The starting design was a 113-residue nanobody directed at a ribosomal protein of the L7Ae family from Candidatus Dojkabacteria, possibly a single domain of it.

Target sequence: MSETKTKENNKHVPMRTCIVMHKKLPKSELLRIVKTEDGKVSVDLKGKLKGRGANIIPEVAVFEQAIKKGMFERALKLGHKFSPAEVESLKEEFLDALEERKFRPKNKPVSIRVDKEDLEKIQS

Starting nanobody: DVQLQASGGGSVQAGGSLRLSCVASQNLSILYSLGWYRQVPGSQRERVALIAKDDTVYAGSVEGRFTISRDNAKNSIYLQMNNLKPEDSAVYYCRARKYTSYWGQGTQVTVSS

Computed backbone of the complex, before any changes:
């Protein structure tokens, strides 16, 4: 028994810290925002983007606090403040990511359903 | 809720143009943001163009070639696509966000060499 036997069901879980709430959580529970080498800031839903990253709890209030207090600019070492257009672009990416995670626990293409009854309501 | 009906797709030769249209079931003025997305089978959808507040945003691969616009009187959102390339081939979806996202059914764009 002894020694390391108690860990046979233990699986290493990568942990990251939310830059807004300073809370350490499993990487899978956080959303990564990345400054890529071309200077663009994007949401990295699949963990594939290269660059400096910052993790946040995937909630709108947390995202808005990060924007309000310039936390992305500092964490990503941008060297400039977001313009209004950059904020809106990133916010929409963030909202899209929340919707994808809610309906897709694994990384799958978005399925878009068209309800027949709803179609009948469009401009007739 | 918001229903969206997309149209205007089709087949064109590279260098050609298409105009996509999307008709909303409610006034566009009550919508938070409007966008066009595209998807190739087996890939994630990609944002192509966005109107949010007073700003428009484009994917880098289409900037200068595509223009998103709206016509509030017709409850319509448009995507003018110029100088089309084979890599623009995809199903195009309009999206409106009120509190959550509502999606059109998609319209196929196929660009041949």
């Amino acid at each position: 028994m002894s020694e390391t036997k108690t860990k046979e069901n233990n699986k290493h879980v990568p942990m990251r810290t939310c830059i807004v709430m300073h809370k350490k959580l499993p990487k899978s529970e956080l959303l990564r925002i990345v400054k890529t080498e071309d200077g663009k800031v994007s949401v990295d839903l699949k963990g594939k983007l290269k660059g400096r990253g910052a993790n946040i709890i995937p909630e709108v209030a947390v995202f808005e606090q990060a924007i309000k207090k310039g936390m992305f600019e500092r964490a990503l070492k941008l060297g400039h403040k977001f313009s209004p257009a950059e904020v809106e672009s990133l916010k929409e990416e963030f909202l899209d990511a929340l919707e994808e995670r809610k309906f897709r626990p694994k990384n799958k293409p978005v399925s878009i359903r068209v309800d027949k009854e709803d179609l009948e309501k469009i401009q007739s | 809720d918001v229903q969206l009906q997309a149209s205007g797709g089709g087949s064109v030769q590279a260098g050609g143009s298409l105009r996509l249209s999307c008709v909303a079931s409610q006034n566009l003025s009550i919508l938070y943001s409007l966008g066009w997305y595209r998807q190739v089978p087996g890939s994630q959808r990609e944002r192509v163009a966005l109107i949010a507040k007073d700003d428009t945003v484009y994917a880098g691969s289409v900037e200068g070639r595509f223009t998103i616009s709206r016509d509030n009187a017709k409850n319509s959102i448009y995507l003018q696509m110029n100088n089309l390339k084979p890599e623009d081939s995809a199903v195009y979806y309009c999206r409106a966000r009120k509190y959550t996202s509502y999606w059109g059914q998609g319209t196929q764009v196929t660009v041949s060499s």

All structures and binding effects described here came from computation, not measurement. Residues are numbered sequentially along each chain, without an antibody numbering scheme.

The nanobody sat against an acidic, helical surface. From CDR3, R95 formed salt bridges with target E92 and D96, while R97 paired with target E92, D96 and E99 and rested against L95. Binder S101 hydrogen-bonded to target E99. In CDR2, L50 lay against target E92, A52 and K53 against E88, D55 against A85, and V57 against S89, with K53 also forming a salt bridge to E88.

CDR1 supplied hydrogen bonds from Y32 to target K91 and from S33 to target E92. In the framework, Y37 hydrogen-bonded to target D96 and R47 to target S89, and Q44 touched the target's loop residue K46. This design was the first incumbent, the best so far, on which each variant was built.

## Variant 1

L50F+V57P+R95I made the modelled interaction much weaker, leaving no reliable pose. Isoleucine could not replace the salt bridges from R95 to target E92 and D96. The ring at 50 and the proline at 57 may also have disturbed how CDR2 met the helix, so the cause could not be narrowed to one change.

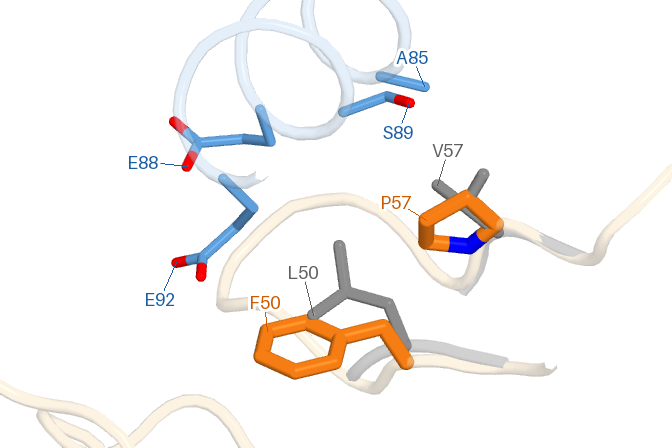
V57P and L50F overlaid on the earlier pose near target A85, E88, S89 and E92, with old side chains gray, new ones orange and target residues blue. The close-ups each come from a single predicted structure, whose polar contacts are dashed; a bond that most other predictions lack is treated as absent in the text.

## Variant 2

With L50I+R97G+S101R, predicted binding was sharply reduced. No trustworthy pose emerged. Glycine removed the arginine that had reached target E92, D96 and E99, and a new arginine at 101 apparently could not compensate, at least alongside a branched isoleucine at 50.

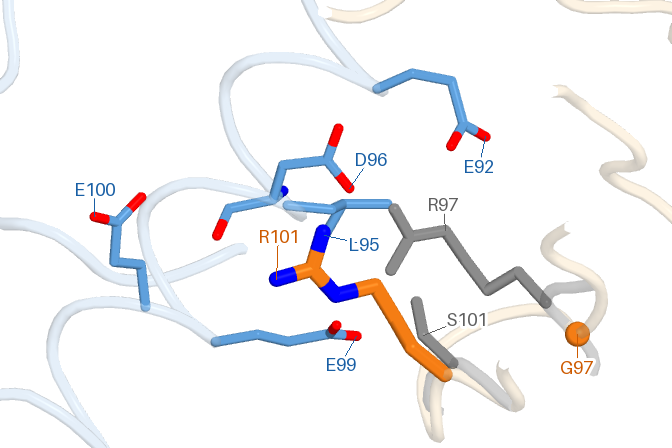
S101R and R97G overlaid on the earlier pose, with target E92, L95, D96, E99 and E100.

## Variant 3

Y32F+S33G+L50Y was far inferior by the score and could not be placed with confidence. The CDR1 changes deleted the hydroxyls that had bonded to target K91 and E92, while tyrosine added bulk where L50 had met E92. Either the lost bonds or crowding could have been responsible.

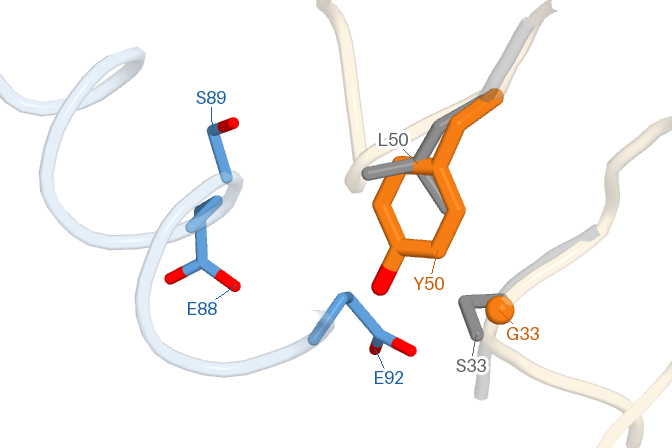
L50Y and S33G overlaid on the earlier pose beside target E88, S89 and E92.

## Variant 4

S33Y+D55Y+T100S left predicted binding essentially unchanged, and the incumbent stayed. In a shifted pose, Y33 hydrogen-bonded to target E88 and leaned on E92, and Y55 covered target P84 as well as A85. S100, like the threonine before it, only grazed target E99.

Binder Y37 switched its hydrogen bond from target D96 to E92, R47 gained a salt bridge to E92, and Y32 lost its bond to target K91. The gains and losses seemed to cancel.

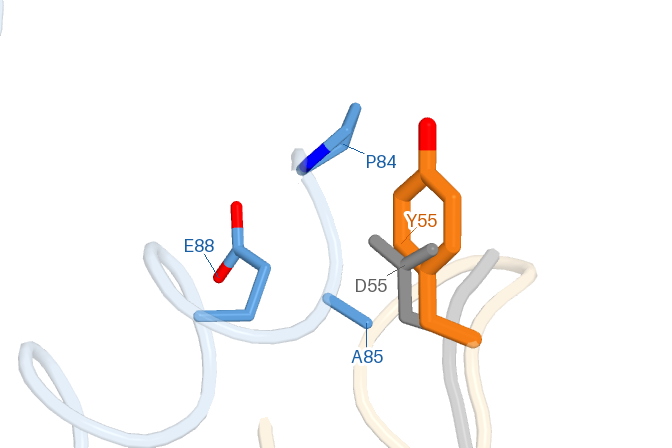
D55Y near target P84, A85 and E88, with the old binder overlaid on the new pose.

## Variant 5

Predicted affinity decreased steeply with D55E+R97S, and the pose became uncertain. Glutamate kept the negative charge at 55, whereas serine lacked both the charge and the reach that R97 had offered target E92, D96 and E99. The missing arginine was the likelier cause, though it was not tested alone.

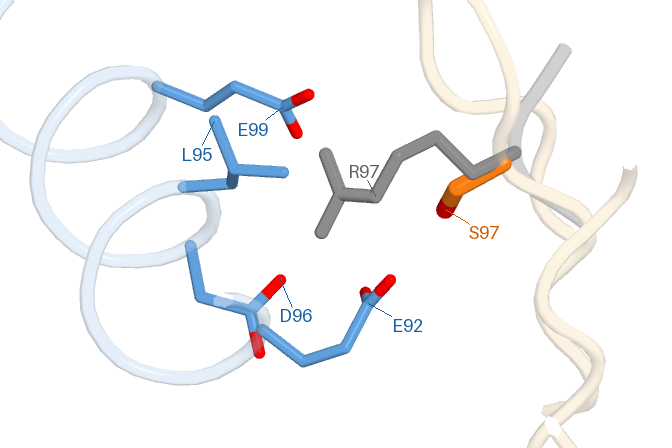
R97S overlaid on the earlier pose, facing target E92, L95, D96 and E99.

## Variant 6

The predicted effect of T100K+S101L was strongly negative, with no dependable pose. T100 had only brushed target E99, and leucine could not keep the side-chain hydrogen bond from S101 to that residue. Lysine might have been expected to suit an acidic neighbor, so the old contacts gave at best a partial explanation.

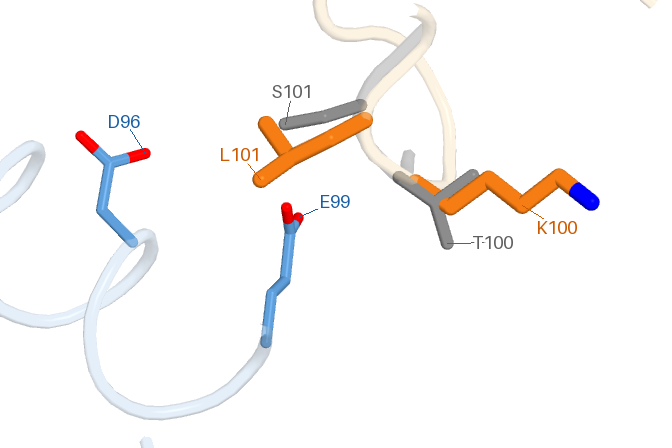
S101L and T100K overlaid on the earlier pose near target D96 and E99.

## Variant 7

D55V+S101G made the modelled interaction much stronger, and this variant became the incumbent. Aspartate at 55 had touched only target A85, whereas valine nestled against P84, A85 and E88. A nonpolar side chain plausibly suited the proline and alanine, and it removed a negative charge near E88. G101 kept the backbone hydrogen bond to target E99 while giving up the side-chain one.

The pose shifted, bringing binder R47 against target S89, R97 against E92 and T100 against E99. Binder Y37 lost its bond to target D96, and K53 and V57 lost their close packing with target E88 and S89, respectively. Both changes were carried forward, their separate shares unknown.

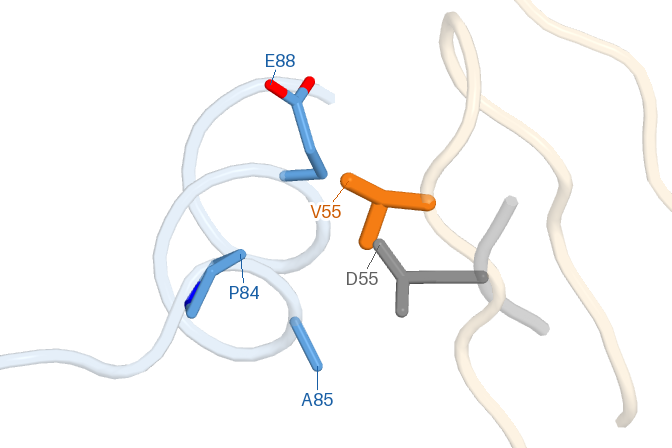
D55V beside target P84, A85 and E88.

## Variant 8

For Y32N+V55D, predicted binding was greatly reduced. No convincing pose was found. In the incumbent, Y32 had hydrogen-bonded to target E88 and K91 and lain against K91 and L95, a span too long for asparagine. Aspartate also returned a charge to the spot valine had filled, and the two effects could not be separated.

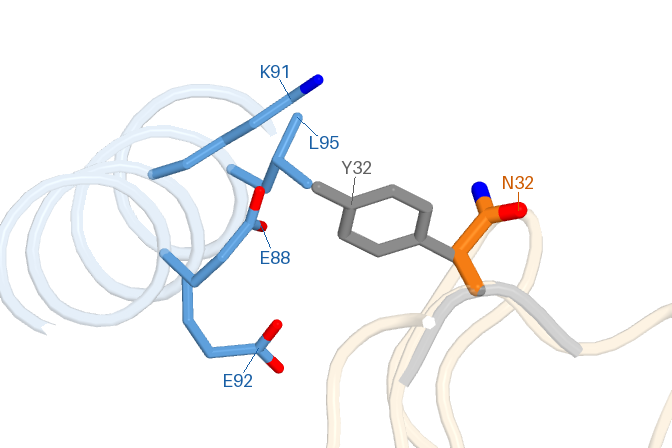
Y32N overlaid on the earlier pose, with target E88, K91, E92 and L95.

## Variant 9

V55D+Y99R+T100E was inferior to the incumbent by the score. D55 still met target P84 and A85 but no longer E88, consistent with like charges staying apart. R99, replacing a tyrosine with no steady contact, just skimmed target E99, and E100 traded threonine's contact with E99 for a salt bridge to target K102.

Binder K53 and V57 regained their packing, while Y32 lost its bond to target K91. The new salt bridge did not rescue the combination.

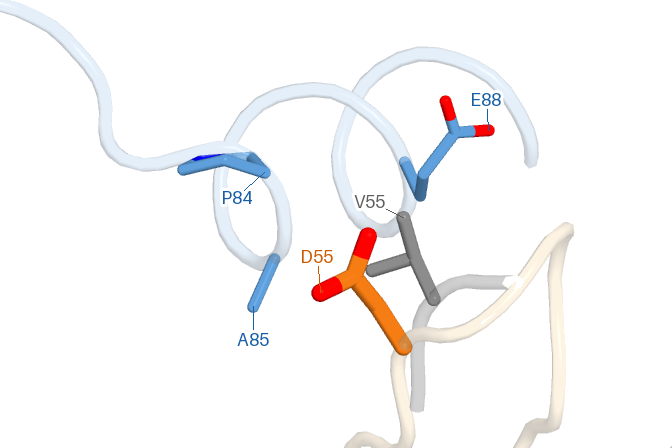
V55D beside target P84, A85 and E88.

## Variant 10

S33N+R97I+G101A had a large negative predicted effect and gave no reliable pose. Isoleucine might have preserved the nonpolar contact between R97 and target L95, but not the salt bridges to E92, D96 and E99. The other changes enlarged small residues that had hydrogen-bonded to target E92 and E99, which may have added to the loss.

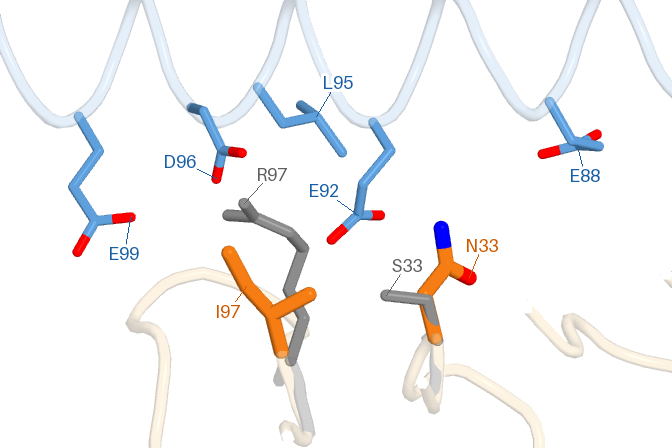
R97I and S33N overlaid on the earlier pose near target E88, E92, L95, D96 and E99.

## Variant 11

Predicted affinity decreased with S33T+T100E. Although threonine retained a hydroxyl, it lost the hydrogen bond from S33 to target E92 and hardly reached that residue. E100 made only glancing contact with target E99, perhaps through charge repulsion. The pose moved, adding contact between binder L50 and target E88 but detaching Y32 from target K91 and L95.

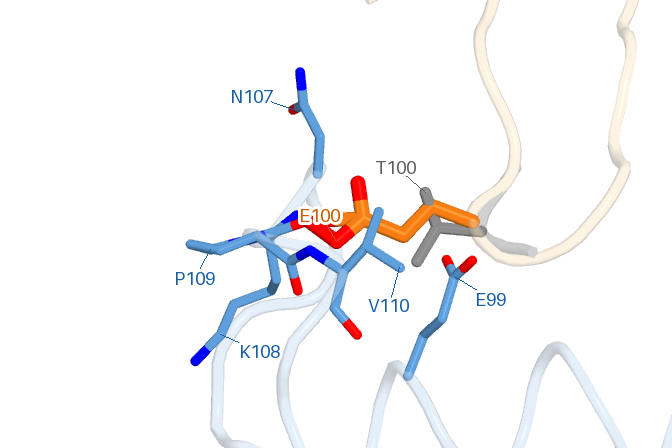
T100E with target E99, N107, K108, P109 and V110, the old binder overlaid on the new pose.

## Variant 12

The modelled interaction got weaker with D54S+V55D. Position 54 had made no steady contact, and serine there now lay against target E88, hydrogen-bonding through both backbone and side chain. D55 kept target P84 and A85 and bonded to the A85 backbone, but lost valine's contact with E88. The extra hydrogen bonds apparently did not offset replacing valine with an acid.

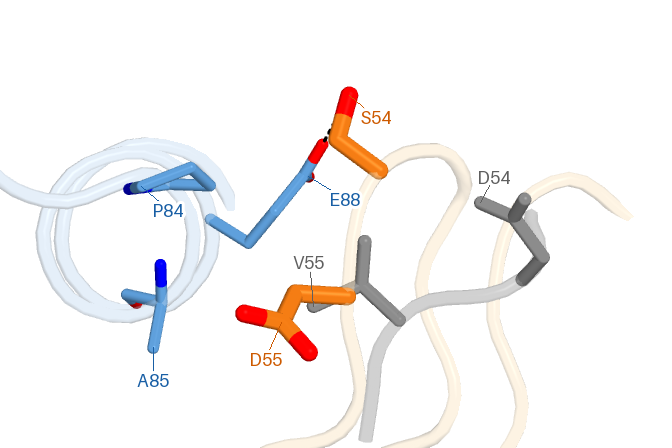
V55D and D54S near target P84, A85 and E88, with the old binder overlaid on the new pose.

## Variant 13

S33F+L50F+T56I proved far inferior by the score. F33 exchanged the hydrogen bond to target E92 for contact with K91, E92 and L95, and F50 spread from target E92 to E88 and S89. I56 lost threonine's faint contact with target A85.

Binder Y37 and R47 gained polar contacts with target E92 and R97 settled against E99, while Y32 came away from target K91 and L95. Covering carboxylates with nonpolar rings may have been costly, but the contacts alone did not explain so large a drop.

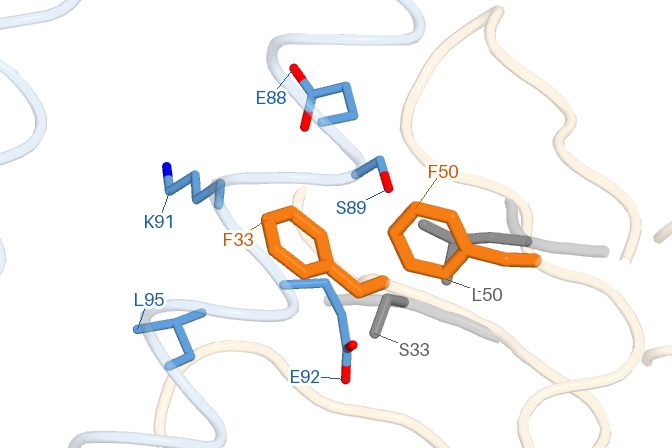
L50F and S33F against target E88, S89, K91, E92 and L95.

## Variant 14

With L28I+Y32N+G101L, predicted binding improved, and all three changes passed into the new incumbent. Position 28 made no steady target contact before or after. N32 gave up the tyrosine's contacts with target E88, K91 and L95, and L101 lost the backbone bond to target E99, only grazing D96. Binder V57 regained target S89, while R97 lost packing against target E92 and T100 against E99.

These contacts did not account for the gain. Asparagine at 32 and leucine at 101 had each appeared in an unfavorable variant, so their effects probably depended on the accompanying residues.

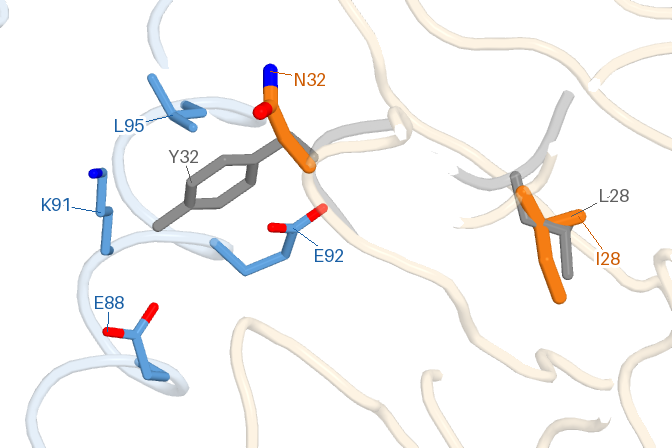
Y32N and L28I, shown with target E88, K91, E92 and L95.

## Variant 15

A52G+T56S+Y99N sharply reduced predicted binding, and the pose could not be trusted. Glycine removed the methyl group that had rested on target E88 and may have loosened CDR2. T56 and Y99 had been marginal contacts for target A85 and E99, though either might have supported its own loop.

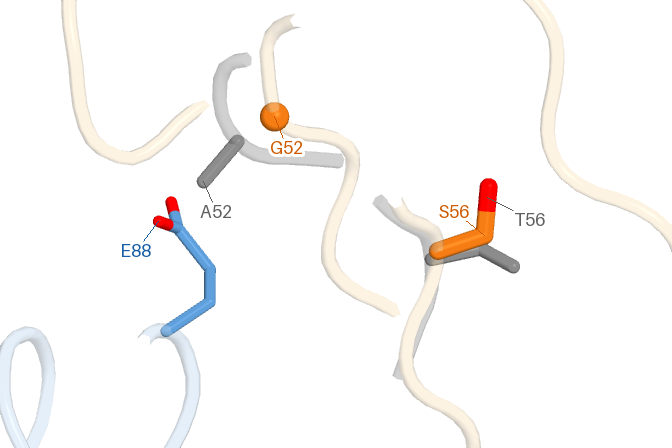
A52G and T56S, shown with target E88.

## Variant 16

K53N+V55D brought a steep decrease in predicted affinity, with no credible pose. Asparagine could not reproduce the salt bridge from K53 to target E88, and aspartate replaced the valine lying against P84, A85 and E88. Losing a positive charge while adding a negative one probably made CDR2 a poor partner for that glutamate.

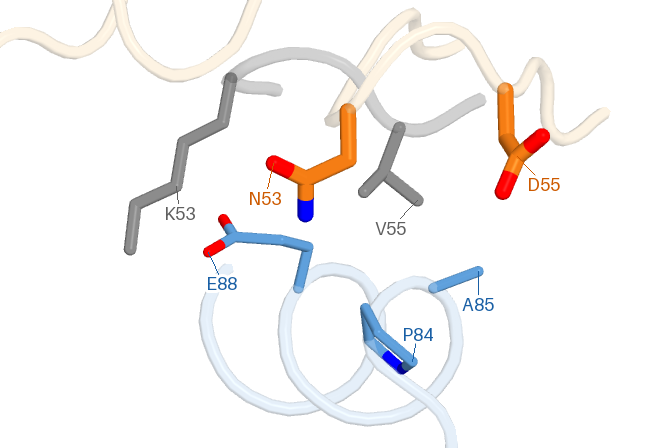
V55D and K53N near target P84, A85 and E88.

## Variant 17

The predicted effect of S33R+V55L+R97V was heavily negative. The binder found no well-defined position. Valine removed the salt bridges from R97 to target E92 and D96, and an arginine in place of the small hydrogen-bonding S33 did not make up for them. Leucine kept position 55 nonpolar, but its fit could not be judged.

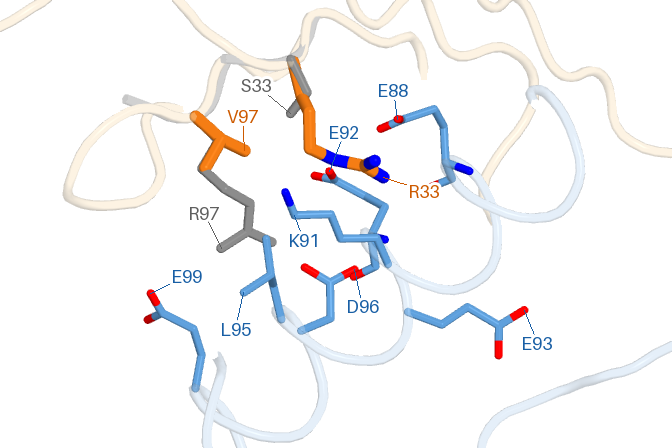
R97V and S33R overlaid on the earlier pose, with target E88, K91, E92, E93, L95, D96 and E99.

## Variant 18

L50F+R97N+Y99M made the modelled interaction much weaker. N97 still touched target L95 but formed no salt bridge with E92 or D96, suggesting that the nonpolar contact was insufficient. F50 met target E88 as well as E92, and M99 lost tyrosine's slight contact with target E99.

Binder Y37 and R47 picked up target D96, and L101 met target E99. However, R47 lost its packing against target S89, and V57 came away from target A85 and S89.

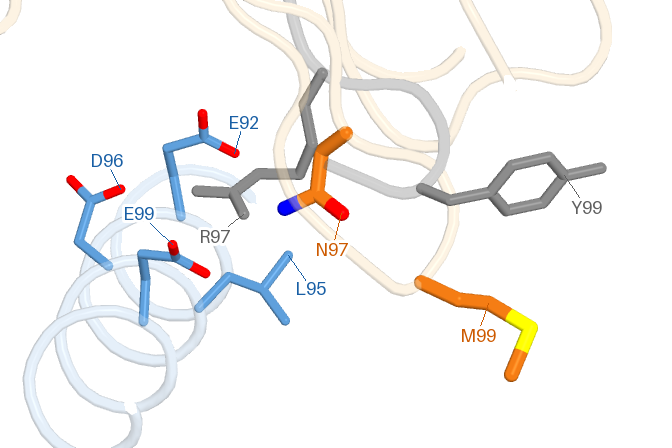
R97N and Y99M near target E92, L95, D96 and E99.

## The resulting design

Variant 14 was the best overall, carrying L28I+Y32N+D55V+S101L relative to the start. It was far superior to the starting design by the score, and its interface was predicted with confidence.

Final sequence: DVQLQASGGGSVQAGGSLRLSCVASQNISILNSLGWYRQVPGSQRERVALIAKDVTVYAGSVEGRFTISRDNAKNSIYLQMNNLKPEDSAVYYCRARKYTLYWGQGTQVTVSS

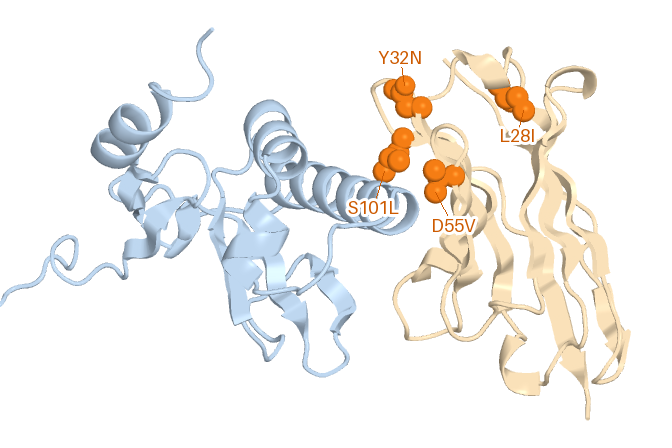
The whole final complex, with the target pale blue, the binder pale orange and the side chains that differ from the start as orange spheres.

## What the predictions favored

The predictions favored long, positive side chains facing the target's acids: R95 and R97 against E92 and D96, and K53 against E88. Every variant that replaced one of these fared far worse, although always with other changes present. The evidence was broadest for R97, which also lay against target L95.

Around these charges, the predictions favored compact nonpolar residues: L50 on target E92, A52 on E88, V55 on P84, A85 and E88, and V57 on A85 and S89. Binder S33 supplied a small hydrogen-bond donor for target E92, although tyrosine was tolerated there in one combination. Framework R47 hydrogen-bonded to target S89. The best design needed neither Y32 nor a hydrogen bond to target E99.

The predictions argued against returning aspartate to binder position 55, putting glutamate at 100 or an aromatic ring at 50, and trading R97 for a positive charge elsewhere. Additional contacts often failed to help, and the favored designs kept the arginines on target E92 and D96 with valine against P84 and A85.